# Side-chain edits in a minibinder for a DUF4440 domain-containing protein

The starting design, a 79-residue helical minibinder, meets its target, a DUF4440 domain-containing protein from Alphaproteobacteria, through its first two helices and the loop between them. All structures and outcomes here are model predictions, and experiments might show different effects on binding.

Target sequence: MRVQALLTAICLCLPVSAMGQDRATIQNLNDQFAKAFNTGDIAAVAAHYTEDAVVLPPGAEIVMGRNAILTFWKSATEQIGDIKLTAVDVKPLGDNAAREIGTFSLRAKGAQTQQITGKYVVVWEKVGADWKLATDIWNTNK

Starting design: MIDDIRDLARKYAVEHLDFLSPAVFAVMRRVNKAKSPDEVAEIVADYFRSQGMYEIADAFLEDVEEAKREYRRRKRRRR

Co-folded model of the target and the binder:
């Protein structure tokens, strides 16, 4: 009786620390990022990144640092909206980092909007109690 | 008519360019600020040519002229 109760308690404790990097947690952060972008709160979008984060847009030089990333996403709000981000796979890289592979859909702004789909890789870093984007690269499916 | 040509420009950019690139964002910003259909056409065709996409630039300009003809036909029918 006591051995079975001890084994049950040990099993319940072990998964808790790994759950902070799970797909559901990352998906909730993706939903917050998308909501911030879709409502035009670009300061909030930029705040999801680490201060020294990098973004690697297609056909362009590396965008380095939170201020430059804010400028990038501000220009994007003029051209795209309705972003939806889906975490496909999340792999912990130790206790303080994780790699996400995901897909996105969004629409070009205008009459009769055109849907654009693609995929991305994000490296997440833990900063204090928060998980933030440290590296972000994407491309479209076309 | 200008909005029809902007929509056509956007369709071409989504179909033929990497729409999520900063360069394409900048082109489309110029398209949105343009004050005439001819200015939109020039901005977009010049960009396609700068990328070596001469056949696409020509196809776009042909579609622009067809869109202008269709707009004029609709205006005449409203009498």
């Amino acid at each position: 009786m006591r051995v079975q109760a001890l084994l049950t308690a040990i099993c319940l404790c072990l998964p808790v620390s790994a759950m902070g990097q799970d797909r559901a947690t990352i998906q909730n952060l993706n939903d917050q990022f998308a909501k911030a972008f879709n409502t035009g709160d670009i300061a909030a979008v930029a705040a999801h990144y680490t201060e020294d984060a990098v973004v690697l847009p297609p056909g362009a030089e590396i965008v380095m640092g939170r201020n430059a990333i804010l400028t990038f996403w501000k220009s994007a709000t003029e051209q795209i909206g309705d972003i939806k981000l889906t975490a496909v796979d999340v792999k912990p890289l130790g206790d303080n980092a994780a790699r996400e592979i995901g897909t996105f859909s969004l629409r070009a702004k205008g009459a009769q909007t055109q849907q654009i789909t693609g995929k991305y890789v994000v490296v997440w870093e833990k900063v204090g109690a928060d998980w933030k984007l440290a590296t972000d690269i994407w491309n479209t499916n076309k | 008519m200008i909005d029809d040509i902007r929509d056509l420009a956007r369709k071409y950019a989504v179909e033929h360019l990497d729409f999520l690139s900063p360069a394409v964002f900048a082109v489309m910003r110029r398209v949105n600020k343009a004050k005439s259909p001819d200015e939109v056409a020039e901005i977009v065709a010049d960009y396609f040519r700068s990328q070596g996409m001469y056949e696409i630039a020509d196809a776009f300009l042909e579609d622009v002229e067809e869109a202008k003809r269709e707009y004029r036909r609709r205006k005449r029918r409203r009498r």

The binder's first helix lies along the target's A108–I116 stretch. Its loop sets F19 and L20 against a largely hydrophobic surface that includes target I80, F104, L106, I116 and W138, and its second helix rests on the target's F72–Q79 helix. Each mutant is made from the running best, initially the starting design, and compared with it.

## 1. F25Q

Binder F25, in the second helix, packs against target F72, A76 and Q79. With glutamine there, computed binding goes down sharply. No reliable pose emerges, probably because a polar amide cannot replace the ring on this largely nonpolar patch.

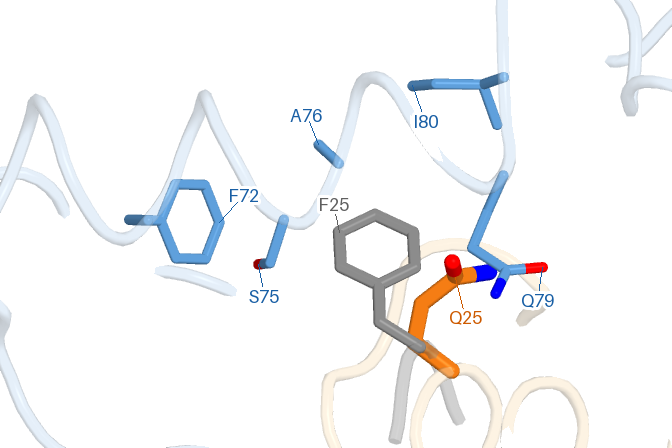
F25Q near target F72, A76 and Q79, with the old side chain gray, the new one orange and target residues blue. These views use one predicted model apiece and draw its polar contacts as dashes; the discussion ignores those that don't recur across predictions.

## 2. L20Q

From the binder's loop, L20 reaches target I80, F104, L106, W138 and T140. Glutamine is predicted to diminish binding. It trades those contacts for target P58, suggesting that an amide is poorly suited to the hydrophobic pocket.

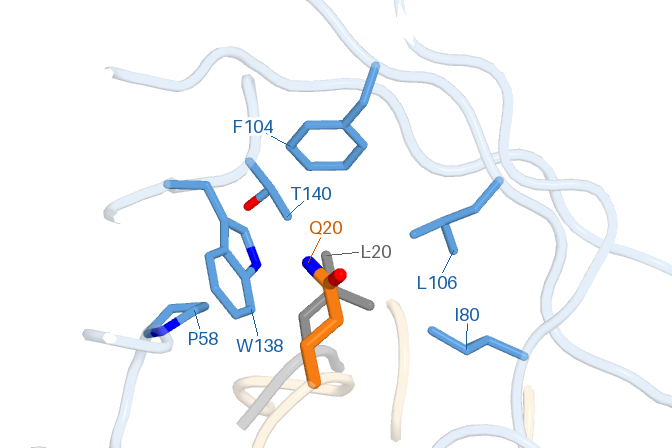
L20Q with target P58, I80, F104, L106 and W138.

## 3. F25L

Leucine replaces the binder ring lying on target F72, A76 and Q79. Predicted affinity decreases. L25 keeps the same partners, so the contacts alone do not explain the drop; a smaller side chain may cover them less fully.

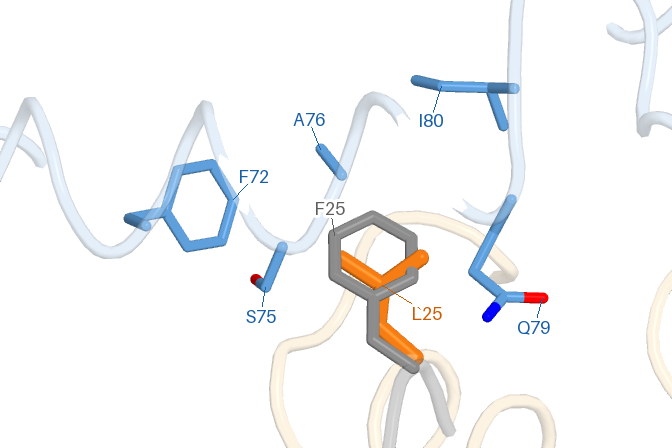
F25L beside target F72, A76 and Q79.

## 4. E15I and S21A

Binder E15, in the first helix, grazes target K142, while loop residue S21 rests on target P58. Computed binding is essentially unchanged, and neither edit is kept. I15 remains peripheral and A21 only brushes P58, so neither original side chain appears essential.

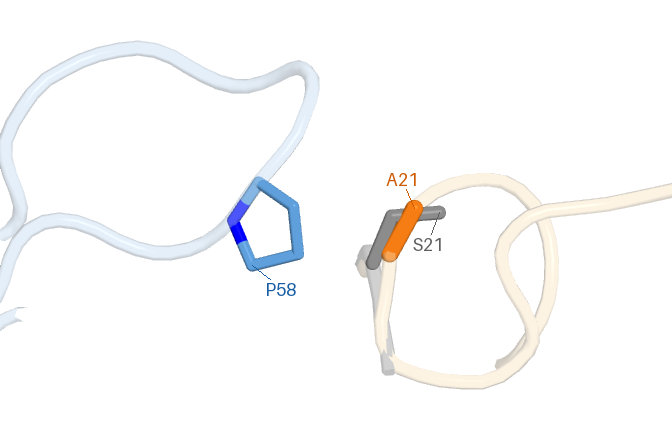
S21A next to target P58.

## 5. R10G and M28N

Binder R10, in the first helix, lies on target A108 and K109 and hydrogen-bonds to the K109 backbone; M28, in the second, contacts target Q79. The mutant is inferior by the score. N28 hydrogen-bonds to Q79, but G10 merely skims target Q114, and binder L20 loses target I80 and T140. Reduced packing may be the cost, though either edit could be responsible.

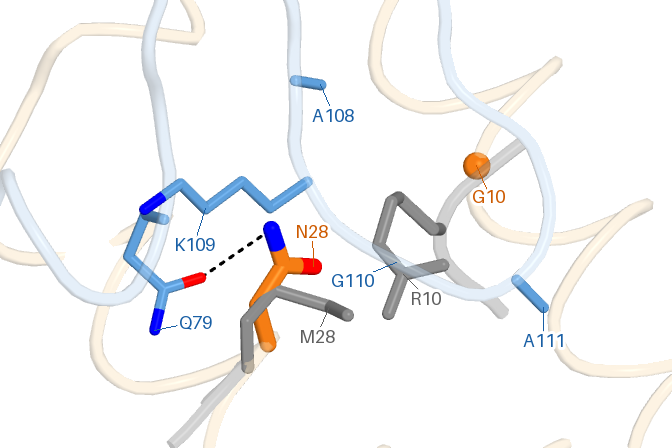
R10G and M28N with target Q79, A108 and K109.

## 6. F25W

Tryptophan enlarges the binder ring that faces target F72, A76 and Q79. Predicted affinity holds level, and F25 stays. W25 keeps those partners and adds target S75, which suggests the site accepts a larger aromatic without rewarding it.

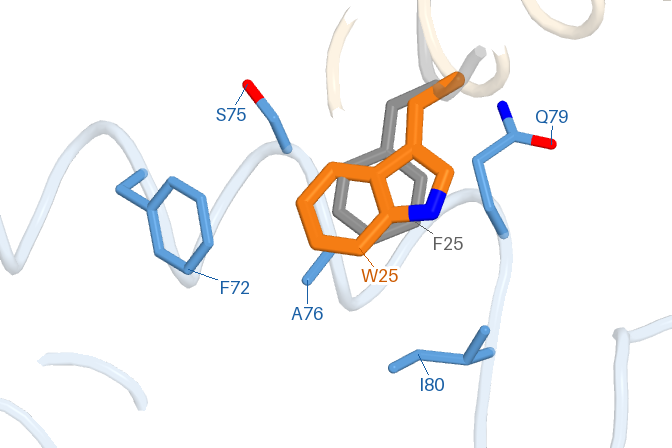
F25W against target F72, S75, A76 and Q79.

## 7. L20S and R49E

Binder L20 occupies the pocket around target F104 and W138, whereas R49, in the third helix, has no lasting target contact. The pair is predicted to diminish binding greatly. The model finds no dependable placement. Emptying the pocket is a plausible cause, but the charge reversal may contribute.

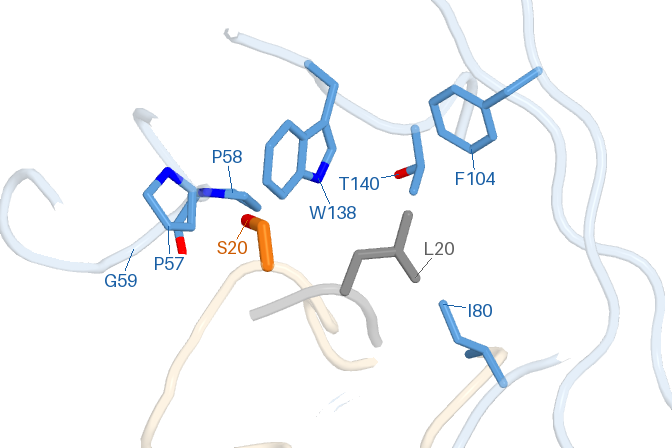
L20S, laid onto the earlier design's pose, near target I80, F104 and W138.

## 8. N32H

Binder N32, in the second helix, lightly touches target E78 and Q79. With histidine, computed binding goes down. H32 makes no persistent contact, though losing so faint an interaction hardly explains the result.

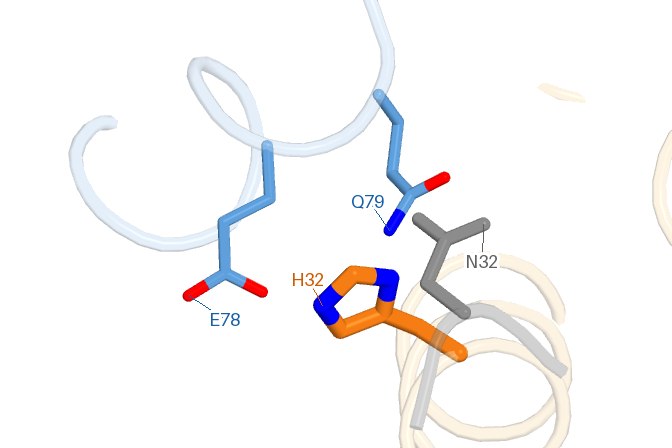
N32H near target E78 and Q79.

## 9. D7Q and P22A

Binder D7, in the first helix, skims target A111, and P22, at the start of the second, nestles against target P57, A60 and F72. Predicted affinity decreases steeply, and the pose becomes uncertain. Proline's packing and backbone rigidity seem the likelier loss, but neither edit is tested alone.

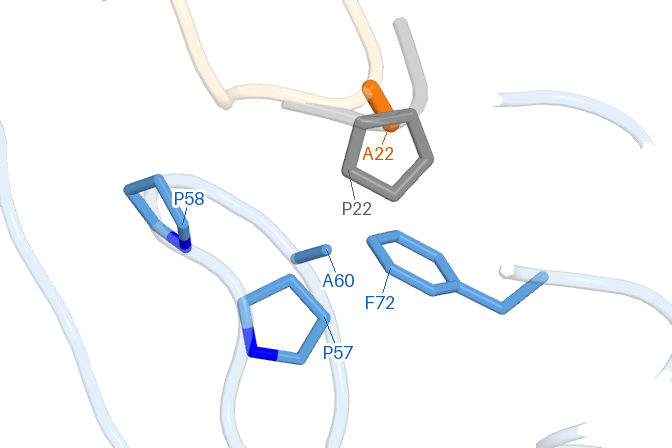
P22A, laid onto the earlier design's pose, with target P57, A60 and F72.

## 10. L20I and N32K

Binder L20 sits among target I80, F104, L106, W138 and T140, and N32 grazes target E78 and Q79. This mutant is superior by the score and becomes the running best, carrying both edits forward. I20 keeps most of the pocket contacts and adds a backbone hydrogen bond to W138, while binder D18 bonds to the target's T140 backbone. K32 has no stable partner. Isoleucine's branching may favor a loop shape that pairs with the target strand, although the credit cannot be divided between the edits.

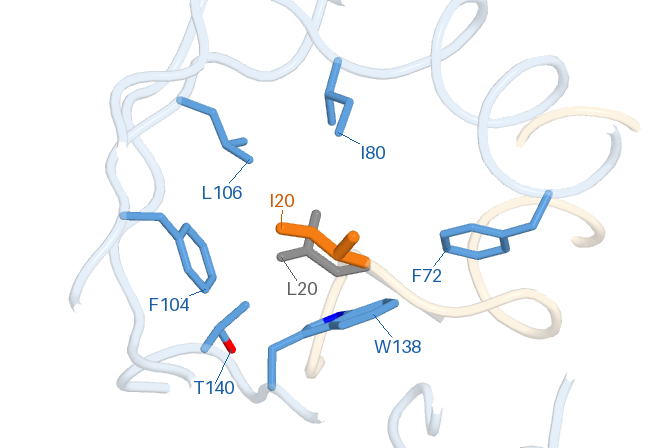
L20I among target I80, F104, L106, W138 and T140.

## 11. L17N and F25A

Binder loop residue L17 brushes target T140 and K142, and F25 covers target F72, A76 and Q79. Computed binding goes down markedly, leaving no trustworthy pose. Removing the ring probably matters, given the single edits at position 25, though L17N may add to the loss.

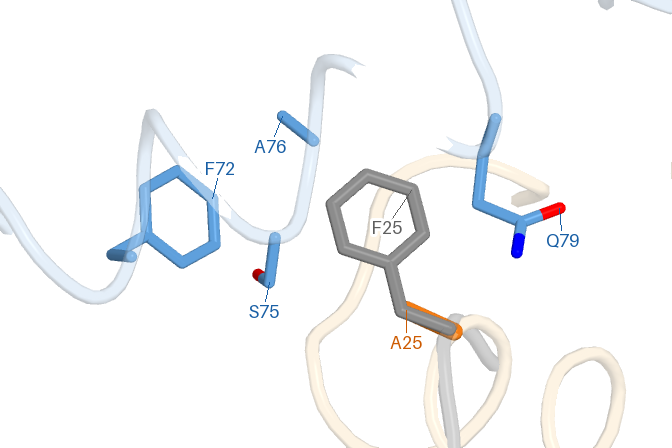
F25A, laid onto the earlier design's pose, facing target F72, A76 and Q79.

## 12. I20S

Binder I20 packs against target F104, L106, W138 and T140, and its backbone bonds to W138. Serine is predicted to diminish binding. S20 retains that bond and adds another to W138 but gives up the packing, implying that hydrogen bonds cannot substitute for filling the pocket.

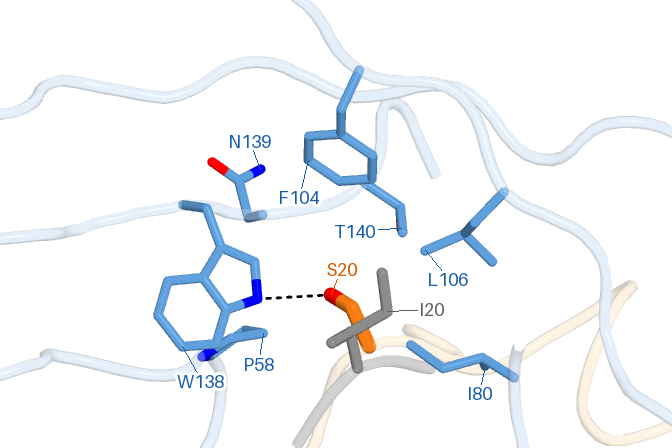
I20S with target F104, L106, W138 and T140.

## 13. R10L

In the running best, binder R10 contacts target K109 and G110 and hydrogen-bonds to the K109 backbone. With leucine, predicted affinity increases, and the mutant becomes the running best. L10 settles on target Q114, while binder K32 now hydrogen-bonds to target Q79 and the E78 backbone. A compact, helix-friendly side chain may seat the binder better than a long, charged one.

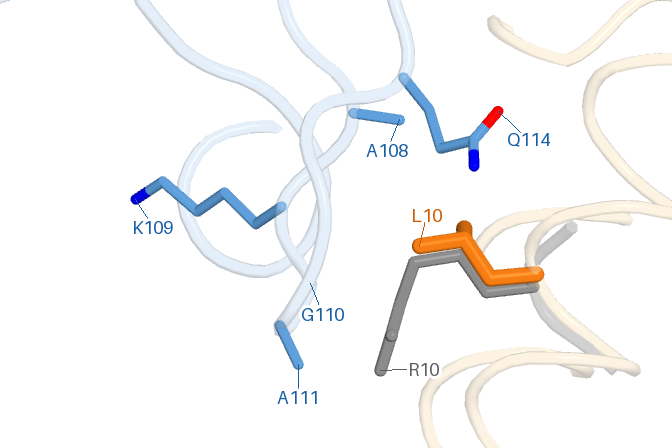
R10L near target K109, G110 and Q114.

## 14. S21N and F25N

Binder S21 leans on target P58, and F25 on target F72, A76 and Q79. With asparagine at both, the mutant is far inferior by the score. It cannot be placed reliably. The result echoes F25Q and points to the lost ring, although S21N is not isolated.

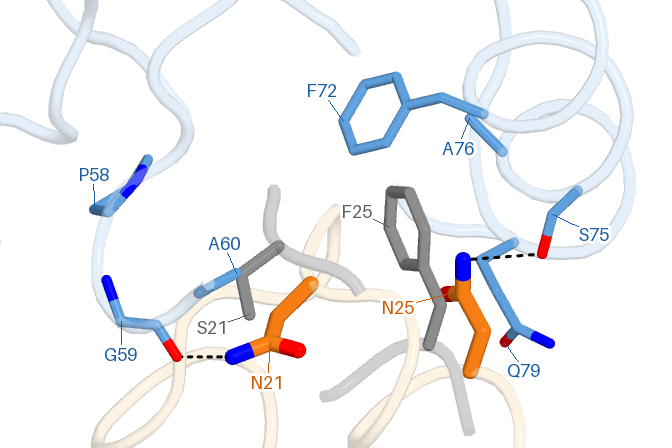
S21N and F25N with target P58, F72, A76 and Q79.

## 15. F19I and R29N

Binder F19 spans target I80, A108 and I116, while R29, in the second helix, forms a salt bridge with target E78. Predicted affinity decreases substantially. I19 reaches only I116, N29 scarcely meets E78 and Q79, and binder L10 and V14 both lose target Q114. Lost aromatic coverage, lost charge pairing or both could account for this.

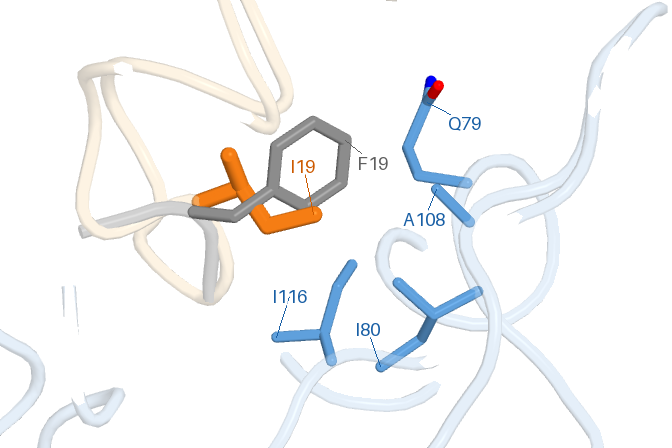
F19I among target I80, A108 and I116.

## 16. L10F

Phenylalanine replaces the binder leucine resting on target Q114. Computed binding goes down. F10 lies instead on target A108, K109 and G110, much as arginine did, so fitting against Q114 may matter more than hydrophobic bulk.

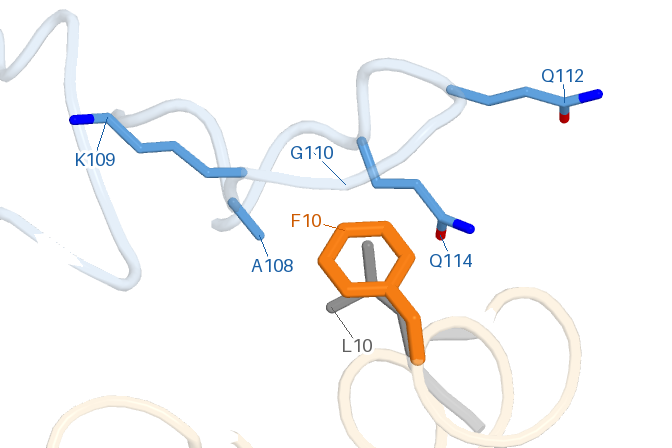
L10F with target A108, K109, G110 and Q114.

## 17. V14G

Binder V14, in the first helix, packs against target Q114 and I116. Glycine is predicted to diminish binding. G14 makes only glancing contact with target Q114 and K142; it probably leaves a gap and may also loosen the helix.

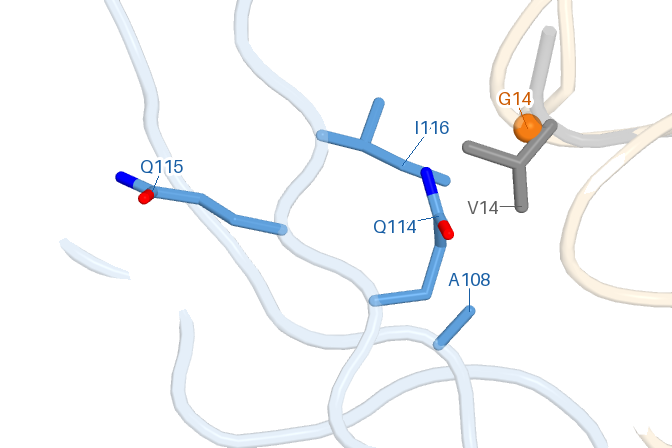
V14G beside target Q114 and I116.

## 18. I20Y

In the running best, binder I20 fits among target I80, F104, L106 and W138, with its backbone bonded to W138. The tyrosine mutant is much inferior by the score. No convincing pose is found, perhaps because the hydroxyl-bearing ring is too large for the pocket.

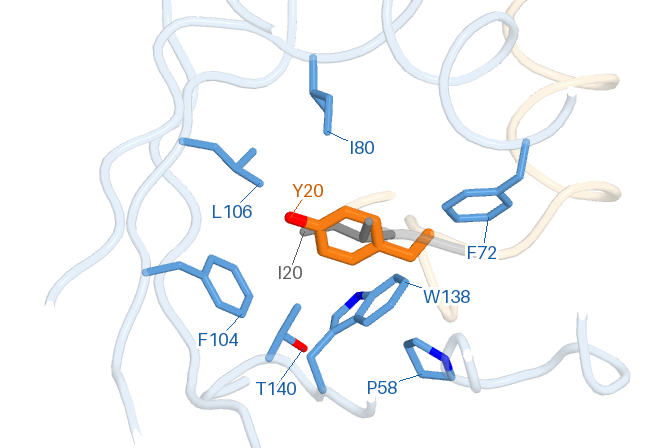
I20Y with target I80, F104, L106 and W138.

## The final design and what the target favors

The overall best is mutant 13, which carries R10L, L20I and N32K and is predicted to bind far better than the starting design, with a confidently modelled interface.

Final design: MIDDIRDLALKYAVEHLDFISPAVFAVMRRVKKAKSPDEVAEIVADYFRSQGMYEIADAFLEDVEEAKREYRRRKRRRR

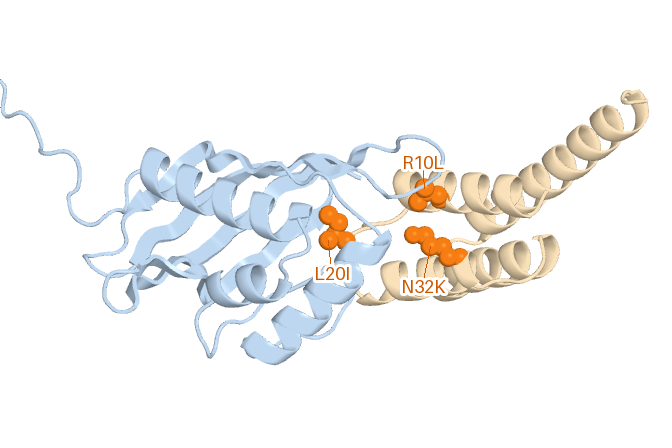
The final complex, with the target pale blue, the binder pale orange and side chains that differ from the start as orange spheres.

The predictions favor a hydrophobic interface carried by binder positions 20 and 25. Position 20 suits a medium aliphatic side chain, isoleucine in the best design, among target I80, F104, L106 and W138. Position 25 needs an aromatic ring, phenylalanine or tryptophan, over target F72, A76 and Q79. Along the first helix, leucine at 10 and valine at 14 are favored against target Q114.

Binder F19, P22 and the R29 salt bridge to target E78 appear worth keeping, though each is changed only alongside another edit. Polar contacts border the core, with binder D18 meeting target T140, E15 meeting K142, and K32 meeting E78 and Q79. The predictions argue against polar side chains or tyrosine at binder position 20, nonaromatic residues at 25, phenylalanine at 10, glycine at 14 and histidine at 32.